# Minibinder design against a Rhabditida 2-hydroxyacid dehydrogenase

The target is a D-isomer specific 2-hydroxyacid dehydrogenase, catalytic domain protein, from Rhabditida.

Target sequence: MMRIFATSSVHRLFTSSGNYDLTMKIGKVLIADDIEKECVDLLHSNGIEVTVKTRQSKDELKVSLADHDAVIVRSATKITSELIGAGAAGRLKLIGRAGTGVDNIDVEAATANRVLVMNTPR

Starting minibinder: EEEEEELLEEFELTDEEYEYPVENSVEGITATFNIGGVPVTVIWRRKEGEPPSPLSAEDLKSLVILARVLALAVLLRRRRRRRQ

Structure prediction before any mutation:
């Protein structure tokens, strides 16, 4: 039974506002920094389309971020407020960092644009 | 190589339980997942007057998948460093 999130207290807290309908369906993921192939395989096994494009310029990132529901980075790609704005104007809903800090991500800009940030703090 | 396969089996054998913190817009942490000993944190830094993060059951399902990917990346990187 995988309905558990519908009864979680976290789910209820997040849905209390009522007046916005943000459906976060992640079907397409951009990998912007080098990551292990096993991570790509895990996304594929869950039916998620993956694009791997590393070392993109800012202009290239604007386009690719807008075309994906989520992006995965390590430390090399900087996700600035300008990039978040461009991504959120398109499909971008989530930024994930495989790493301890979020210093390469403008978290306040992400929240202002209704984009979630996920990291591995330890 | 066999160590990487063993790690993937452990990671794929069980869904990870995640912690349900009380929502605290001042702290900016909305949810935490614990996967294979790796904490994965969802951050929503709500400013005063802004709506809370809008998560549905489908959104949480997608978040768990991405949390697993991030945790796997960390675990694989840690094992590679130890072998070098």
């Amino acid at each position: 039974m995988m309905r558990i999130f519908a009864t979680s207290s976290v789910h209820r807290l997040f849905t209390s506002s009522g007046n916005y309908d943000l459906t976060m369906k992640i079907g397409k993921v951009l990998i912007a920094d080098d990551i292990e192939k096993e991570c790509v395989d895990l996304l594929h096994s869950n039916g998620i389309e993956v694009t791997v494009k590393t070392r993109q310029s800012k202009d290239e990132l604007k386009v690719s971020l807008a075309d994906h529901d989520a992006v995965i980075v390590r430390s090399a790609t900087k996700i600035t407020s300008e990039l978040i704005g461009a991504g959120a104007a398109g499909r971008l809903k989530l930024i994930g960092r495989a790493g301890t800090g979020v210093d390469n991500i403008d978290v306040e800009a992400a929240t202002a644009n209704r984009v979630l940030v996920m990291n591995t703090p330890r | 190589e066999e160590e990487e396969e063993e790690l993937l089996e452990e990671f794929e054998l069980t869904d990870e339980e995640y912690e349900y913190p009380v929502e605290n817009s001042v702290e900016g942490i909305t949810a935490t997942f614990n996967i294979g000993g790796v904490p994965v944190t969802v951050i929503w830094r709500r400013k005063e007057g802004e709506p809370p993060s809008p998560l549905s059951a489908e959104d949480l399902k997608s978040l768990v998948i991405l949390a697993r990917v991030l945790a796997l990346a960390v675990l694989l990187r840690r094992r590679r460093r130890r072998r070098q």

All structures and changes in binding described here are computed predictions, not measurements.

## The binder's second helix and pairing strand

Trial 1 makes the binder substitutions Glu27Lys, Ser53Arg, Ser62Val and Leu66Met. Glu27 has no lasting contact, Ser53 grazes target Phe14 and Leu116, and both helix residues touch target Ile26, with Leu66 also reaching Leu94 and Met118. The predicted effect is favorable, and this design becomes the reference on which further substitutions are made. Met66 trades target Ile26 for Val29 and Ile72, Val62 still covers Ile26, and Arg53 rests on target Leu116. Fuller hydrophobic packing may explain the gain, though no substitution is isolated.

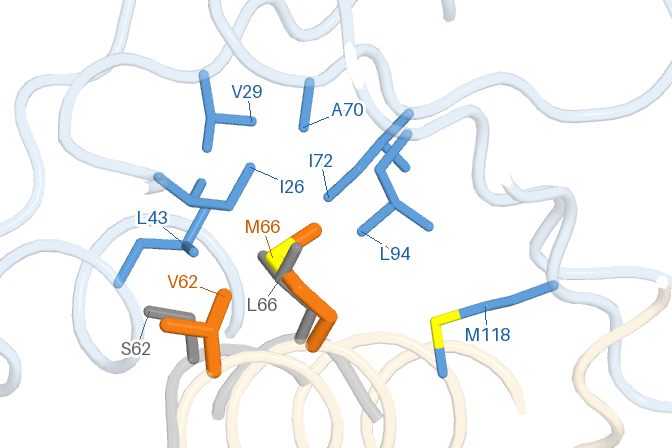
Leu66Met and Ser62Val (old side chains gray, new orange) among target Ile26, Val29, Ile72, Leu94 and Met118 (blue). The close-ups each come from a single predicted structure, whose polar contacts are dashed; only those that persist from model to model count as bonds in the text.

Trial 2 combines Glu1Ser, outside the interface, with Thr41Ala. Thr41 pairs its backbone with target Asn119 and touches Pro121. With both in place, predicted binding rises, and the reference takes them on. Ala41 keeps the same contacts, so they do not need threonine, and binder Ile43 gains target Val107. The cause of the improvement is unclear.

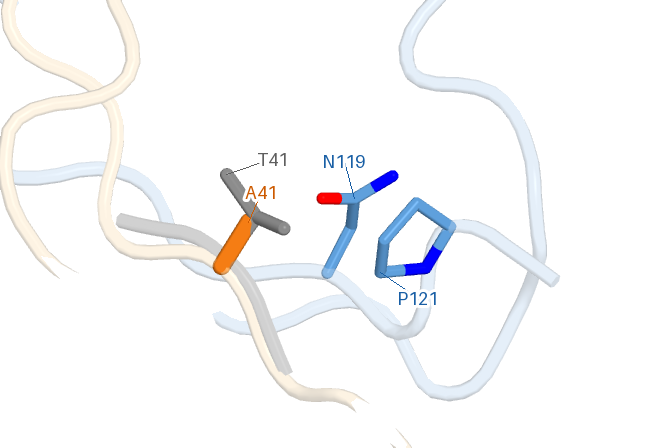
Thr41Ala beside target Asn119 and Pro121.

Trial 3 tests Ile43Val and Arg77Glu. In the reference, Ile43 lies against target Val107 and Val117, and Arg77 forms a salt bridge with target Glu36, near Arg74. The variant's computed affinity is lower. The binder shifts, Val43 retains only a backbone hydrogen bond to target Val117, and Glu77 pairs with target Arg74. The new charge pair apparently fails to repay the lost contacts.

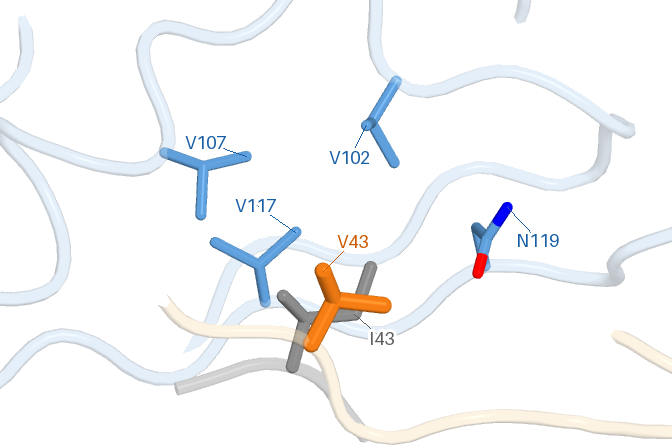
Ile43Val with target Val102, Val107 and Val117.

## The helix face and the strand edge

Trial 4 introduces Asp59Phe, Arg68Met, Leu70Tyr and Ala73Asn. Asp59 hydrogen-bonds to the target's Met24 backbone, Arg68 grazes its Leu42, Leu70 covers its Gly96 to Ala98 and Met118, and Ala73 meets its Ile35. According to the prediction, the set makes the binder far worse at holding the target. Phe59 loses the hydrogen bond, Tyr70 leaves target Arg97 and Ala98, and the binder moves, although Asn73 bonds to the target's Glu36 backbone. Tyrosine may be too bulky or polar for the leucine's site.

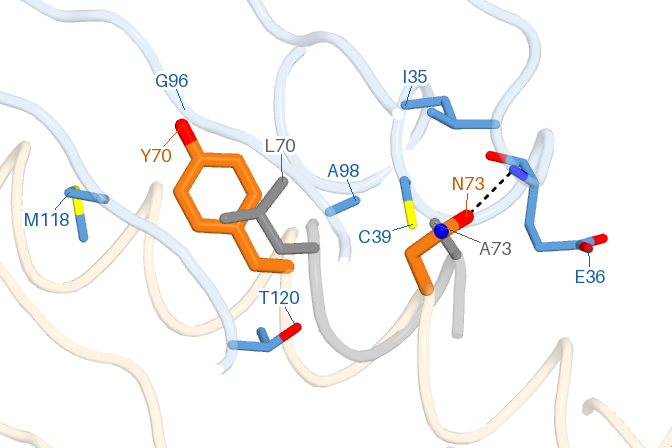
Leu70Tyr and Ala73Asn with target Ile35, Glu36, Gly96, Ala98 and Met118.

Trial 5 makes Val40Ile, Arg53Met, Leu63Arg and Arg77Lys. Val40 skims target Met118 to Pro121, Arg53 bonds to the target's Arg114 backbone, Leu63 sits on its Met24, Leu94 and Leu116, and Arg77 pairs with its Glu36. The modelled effect is unfavorable. Arg63 keeps only target Leu116, and both the Arg114 bond and the salt bridge disappear. A charge on this hydrophobic patch is a likely cost.

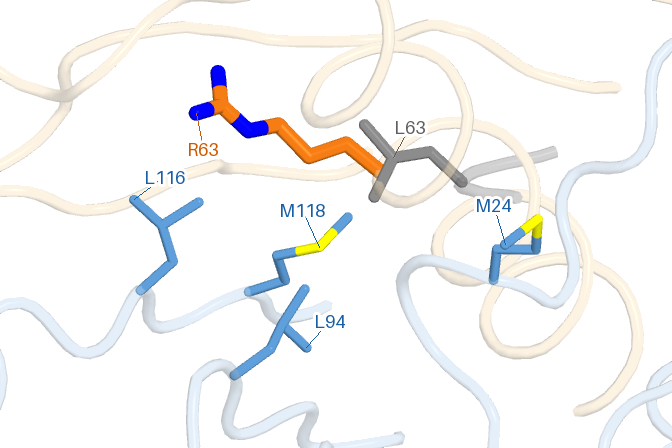
Leu63Arg with target Met24, Leu94, Leu116 and Met118.

Trial 6 brings Tyr20Leu, Pro39Glu, Ile43Thr and Asp59Glu. Binder Tyr20 brushes the target's N-terminal segment, Pro39 touches its Pro121 and Arg122, Ile43 its Val107 and Val117, and Asp59 its Met24. With these in place, expected binding falls. Glu39 adds a salt bridge and backbone bond to target Arg122, but Thr43 loses its packing and Glu59 disengages. Those losses probably outweigh a gain at the interface's edge.

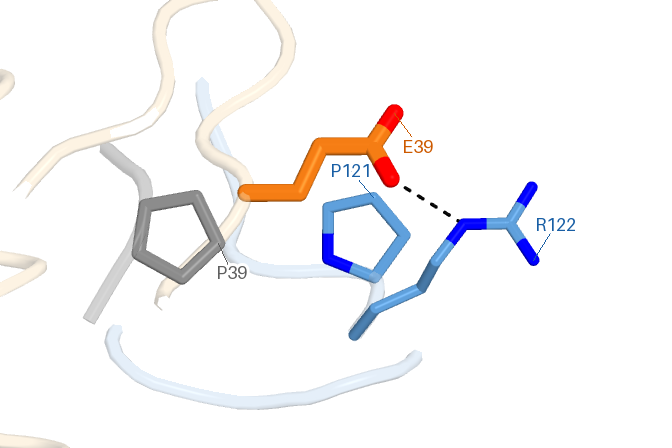
Pro39Glu beside target Pro121 and Arg122.

Trial 7 tests Asp15Asn, Val42Leu, Leu60Ile and Val74Ala. Val42 rests on target Leu116 and Met118, and Val74 on target Thr120, while the other two lack stable contacts. Predicted affinity is similar to that of the reference, which stays unchanged. Leu42 keeps both partners and Ala74 nearly leaves Thr120, suggesting some latitude in aliphatic size.

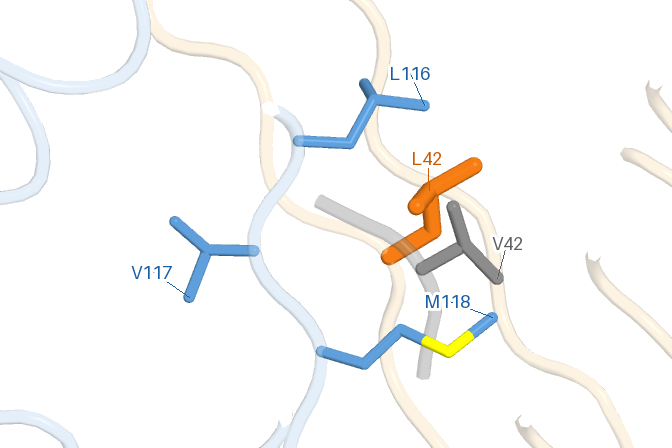
Val42Leu against target Leu116, Val117 and Met118.

Trial 8 combines Tyr18Phe, Gly37Tyr, Leu55Ala and Leu63Thr. The first three residues only brush the target, whereas Leu63 covers its Met24, Leu94 and Leu116. The prediction has the binder holding the target much less well. Thr63 loses that whole patch, the other substituted residues make no stable contact, and the binder shifts. Together with trial 5, this suggests that position 63 needs a sizeable hydrophobic side chain.

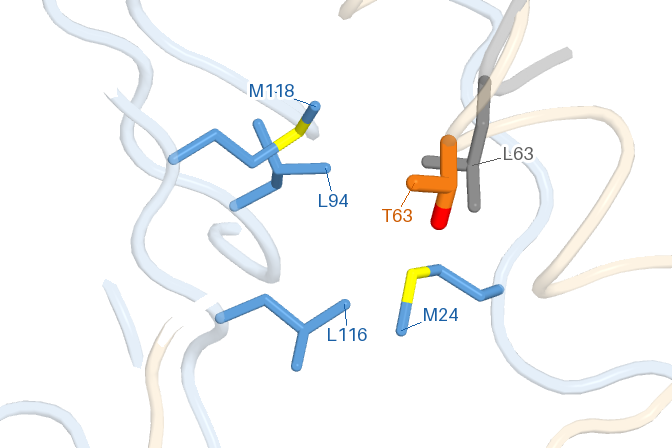
Leu63Thr with target Met24, Leu94, Leu116 and Met118.

## Around target Ile35

Trial 9 makes Ala41Val, next to target Asn119 and Pro121, and Ala73Tyr, on target Ile35. The pair has no clear predicted effect and is not carried forward. Val41 preserves the strand contacts, while Tyr73 extends to target Glu36 and Ala98 and hydrogen-bonds to Arg74. There seems to be room for a ring, without evident benefit.

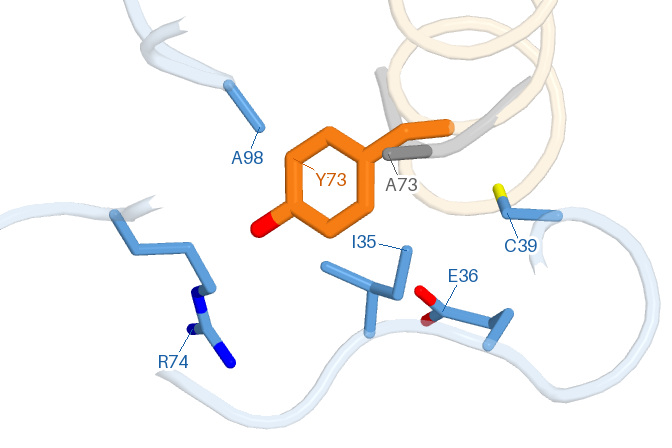
Ala73Tyr among target Ile35, Glu36, Arg74 and Ala98.

Trial 10 introduces Val40Ile, Pro54Met, Ile65Ser and Ala73Ser. Val40 skims the target's Met118 to Pro121, Pro54 touches its Tyr20 and Leu22, Ile65 its Asn46, and Ala73 its Ile35. With these in place, modelled binding stays level, and the reference stands. Ile40 settles onto target Met118 and Thr120 and Ser73 bonds to target Glu36 and Arg74, while the Leu22 and Asn46 contacts go. Gains and losses may cancel.

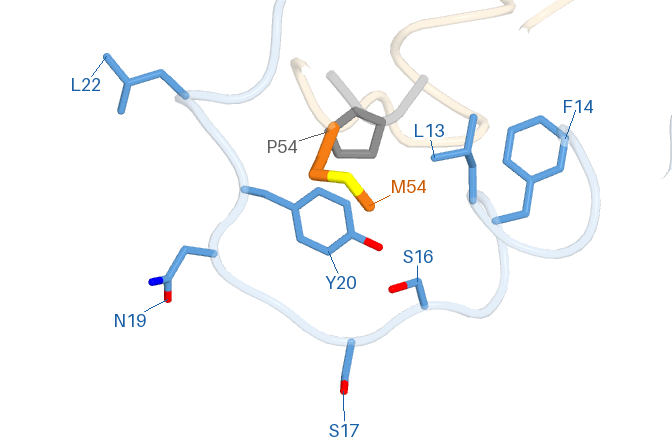
Pro54Met near target Phe14, Tyr20 and Leu22.

## Around target Leu116, Met118 and Cys39

Trial 11 tests Val42Phe, Trp44Met, Ile65Ser and Ala67Asp. Val42 contacts the target's Leu116 and Met118, Trp44 its Thr111, Arg114 and Leu116, and Ile65 its Asn46; Ala67 just reaches Met118. Computed affinity is far below the reference. In the shifted complex, Met44 lies on target Tyr20 and Leu22, Phe42 loses Met118, and Asp67 presses against it. A carboxylate on hydrophobic surface and the missing tryptophan are both plausible causes.

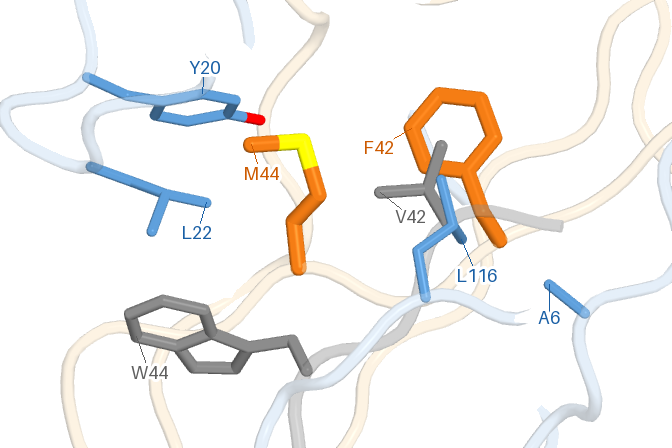
Trp44Met and Val42Phe with target Tyr20, Leu22 and Leu116, the old binder overlaid on the new pose.

Trial 12 brings Glu23Lys, Asp59Glu, Ala67Leu and Leu72Pro. Glu23 grazes the target's Ser9 and Arg12, and Ala67 its Met118; Asp59 bonds to its Met24, and Leu72 lies along its Glu38, Cys39 and Leu42. According to the prediction, the binder becomes far worse at holding the target. Glu59 again loses the bond, Leu67 meets target Met118, and Pro72 retains only glancing contact. Proline lacks a backbone NH and probably disturbs the helix.

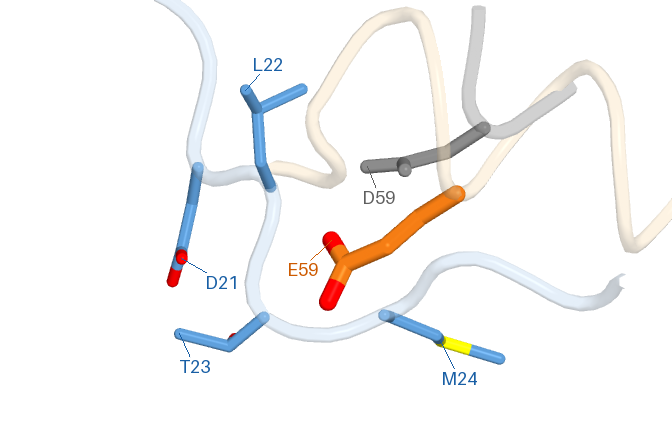
Asp59Glu beside target Leu22, Thr23 and Met24.

Trial 13 makes Leu60Val, Val69Trp, Ala71Val and Arg78Phe. Val69 nests among target Cys39, Leu42 and Leu43, while the others touch little or nothing. The predicted effect is unfavorable. Trp69 keeps those partners, but the binder shifts, its Ile65 leaving target Asn46 and its Met66 leaving target Val29. The large ring may be levering the helix away.

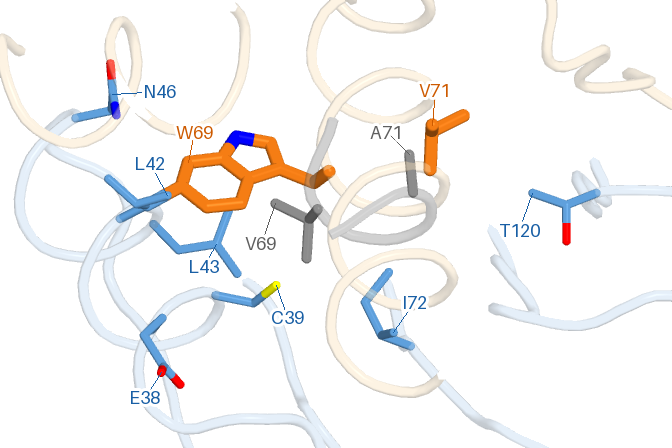
Val69Trp and Ala71Val with target Cys39, Leu42, Leu43 and Thr120.

## The binder's loops and the interface rim

Trial 14 combines Val26Pro, outside the interface, with Pro39Glu, Ile43Val and Arg53Ser. Pro39 touches the target's Pro121 and Arg122, Ile43 its Val107 and Val117, and Arg53 its Arg114 and Leu116. With these in place, predicted binding falls. Glu39 again pairs with target Arg122, Ser53 turns to target Tyr20, and Val43 loses its packing. That recurring loss points toward position 43, although it never changes alone.

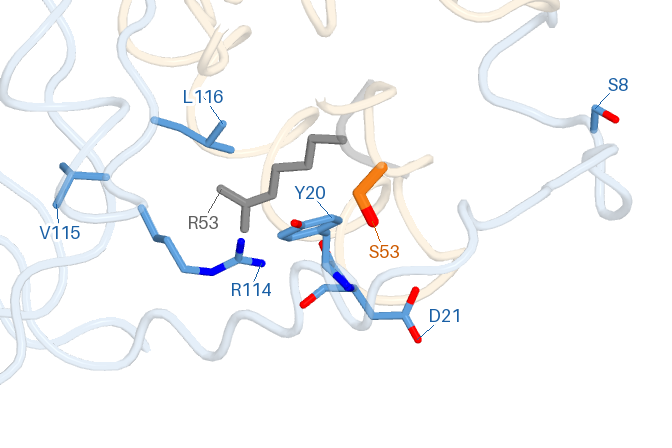
Arg53Ser with target Tyr20, Arg114 and Leu116.

Trial 15 tests Asp15Glu, Arg53Ile, Val69Ala and Ala73Val. Asp15 has no lasting contact, Arg53 engages the target's Arg114 and Leu116, Val69 its Cys39, Leu42 and Leu43, and Ala73 its Ile35. Expected affinity is similar, so the reference is retained. Ile53 moves to target Leu22, Ala69 keeps only target Leu43, and Val73 adds target Cys39 and Ala98. Growth at 73 may offset shrinkage one turn away, and Arg53 appears replaceable here.

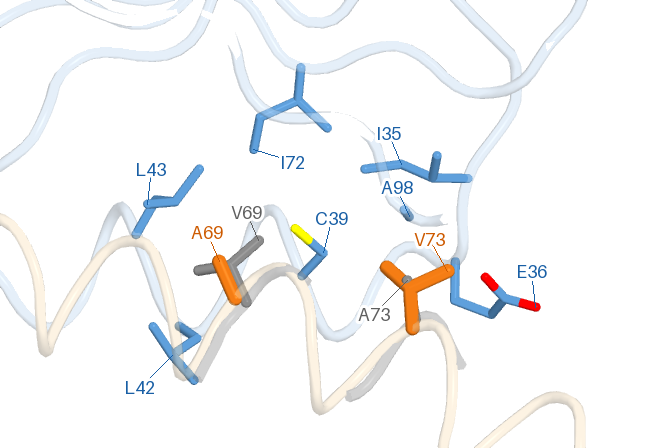
Ala73Val and Val69Ala with target Ile35, Cys39, Leu43 and Ala98.

Trial 16 introduces Glu16Asp, Tyr20Arg, Arg46Ala and Arg80Glu. Binder Glu16 and Tyr20 brush the target's N-terminal segment, Arg46 grazes its Thr111, and Arg80 forms a salt bridge with its Glu36. According to the prediction, the binder holds the target better, and this becomes the reference. The binder shifts, Ala46 still grazes Thr111, and the other new residues have no stable contact. The contacts do not explain the gain.

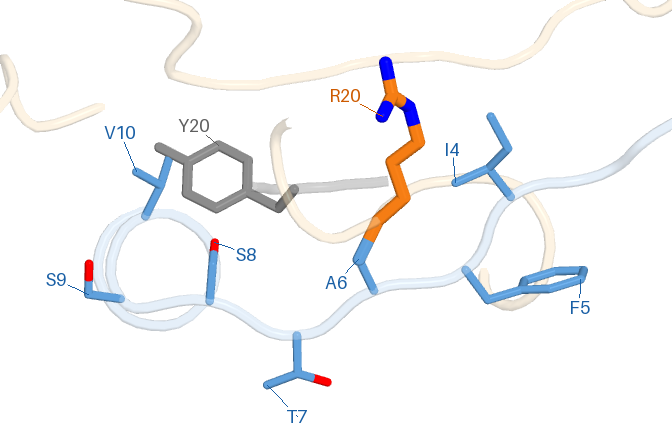
Tyr20Arg near target Thr7, Ser9 and Val10.

Trial 17 makes Phe11Val and Lys47Leu, neither at a residue in lasting contact with the target. The computed effect is unfavorable. Leu47 reaches target Thr111, but the binder moves, its Trp44 loses target Thr111 and Arg114, and its Arg53 loses the backbone bond. Phe11 might support the binder's own fold, or Leu47 might pull the loop out of position.

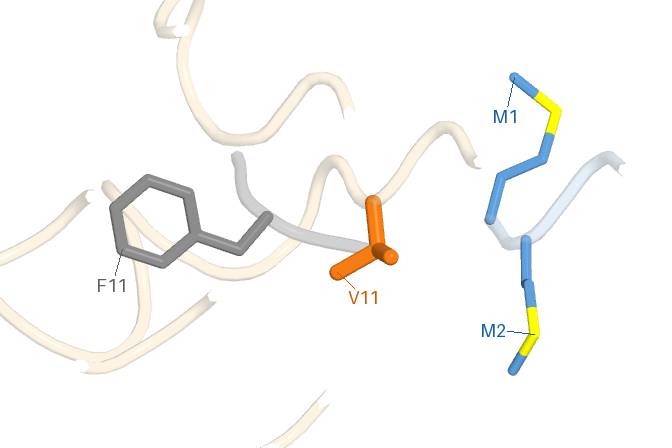
Phe11Val with target Met1 and Met2, the old binder overlaid on the new pose.

## The whole interface

The best design is that of trial 16, which also carries the substitutions of trials 1 and 2. It is predicted to bind far better than the starting design, with a confidently modelled interface.

Final design: SEEEEELLEEFELTDDEYERPVENSVKGITATFNIGGVPVAVIWRAKEGEPPRPLSAEDLKVLVIMARVLALAVLLRRRERRRQ

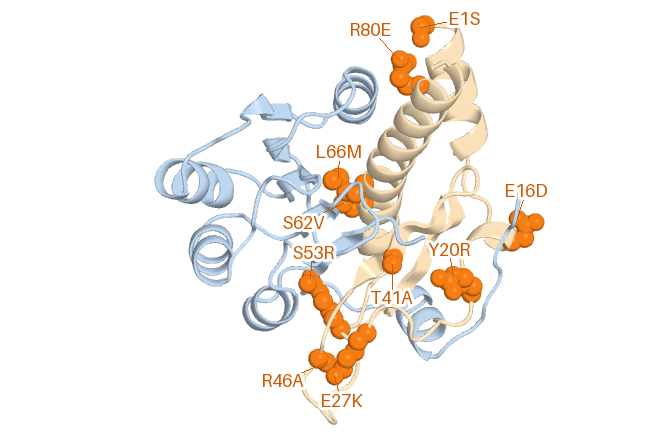
The final complex, with the target pale blue, the binder pale orange and side chains that differ from the start as orange spheres.

The predictions favor a binder strand whose backbone pairs with target Val117 and Asn119. A small residue suffices at binder position 41, followed by an aliphatic residue at 42, isoleucine at 43 and tryptophan at 44.

On the binder helix, they favor Asp59 for its bond to the target's Met24 backbone, and a hydrophobic face of Val62, Leu63, Met66, Val69, Leu70 and Leu72. Binder positions 53 and 73 appear more permissive. These preferences are inferred from grouped substitutions.

The predictions disfavor sets that shorten binder Ile43, replace Asp59, put polar or charged residues at 63 or 67, place large aromatics at 42, 69 or 70, or introduce proline into the helix. New salt bridges to target Arg74 or Arg122 do not rescue designs that give up hydrophobic packing.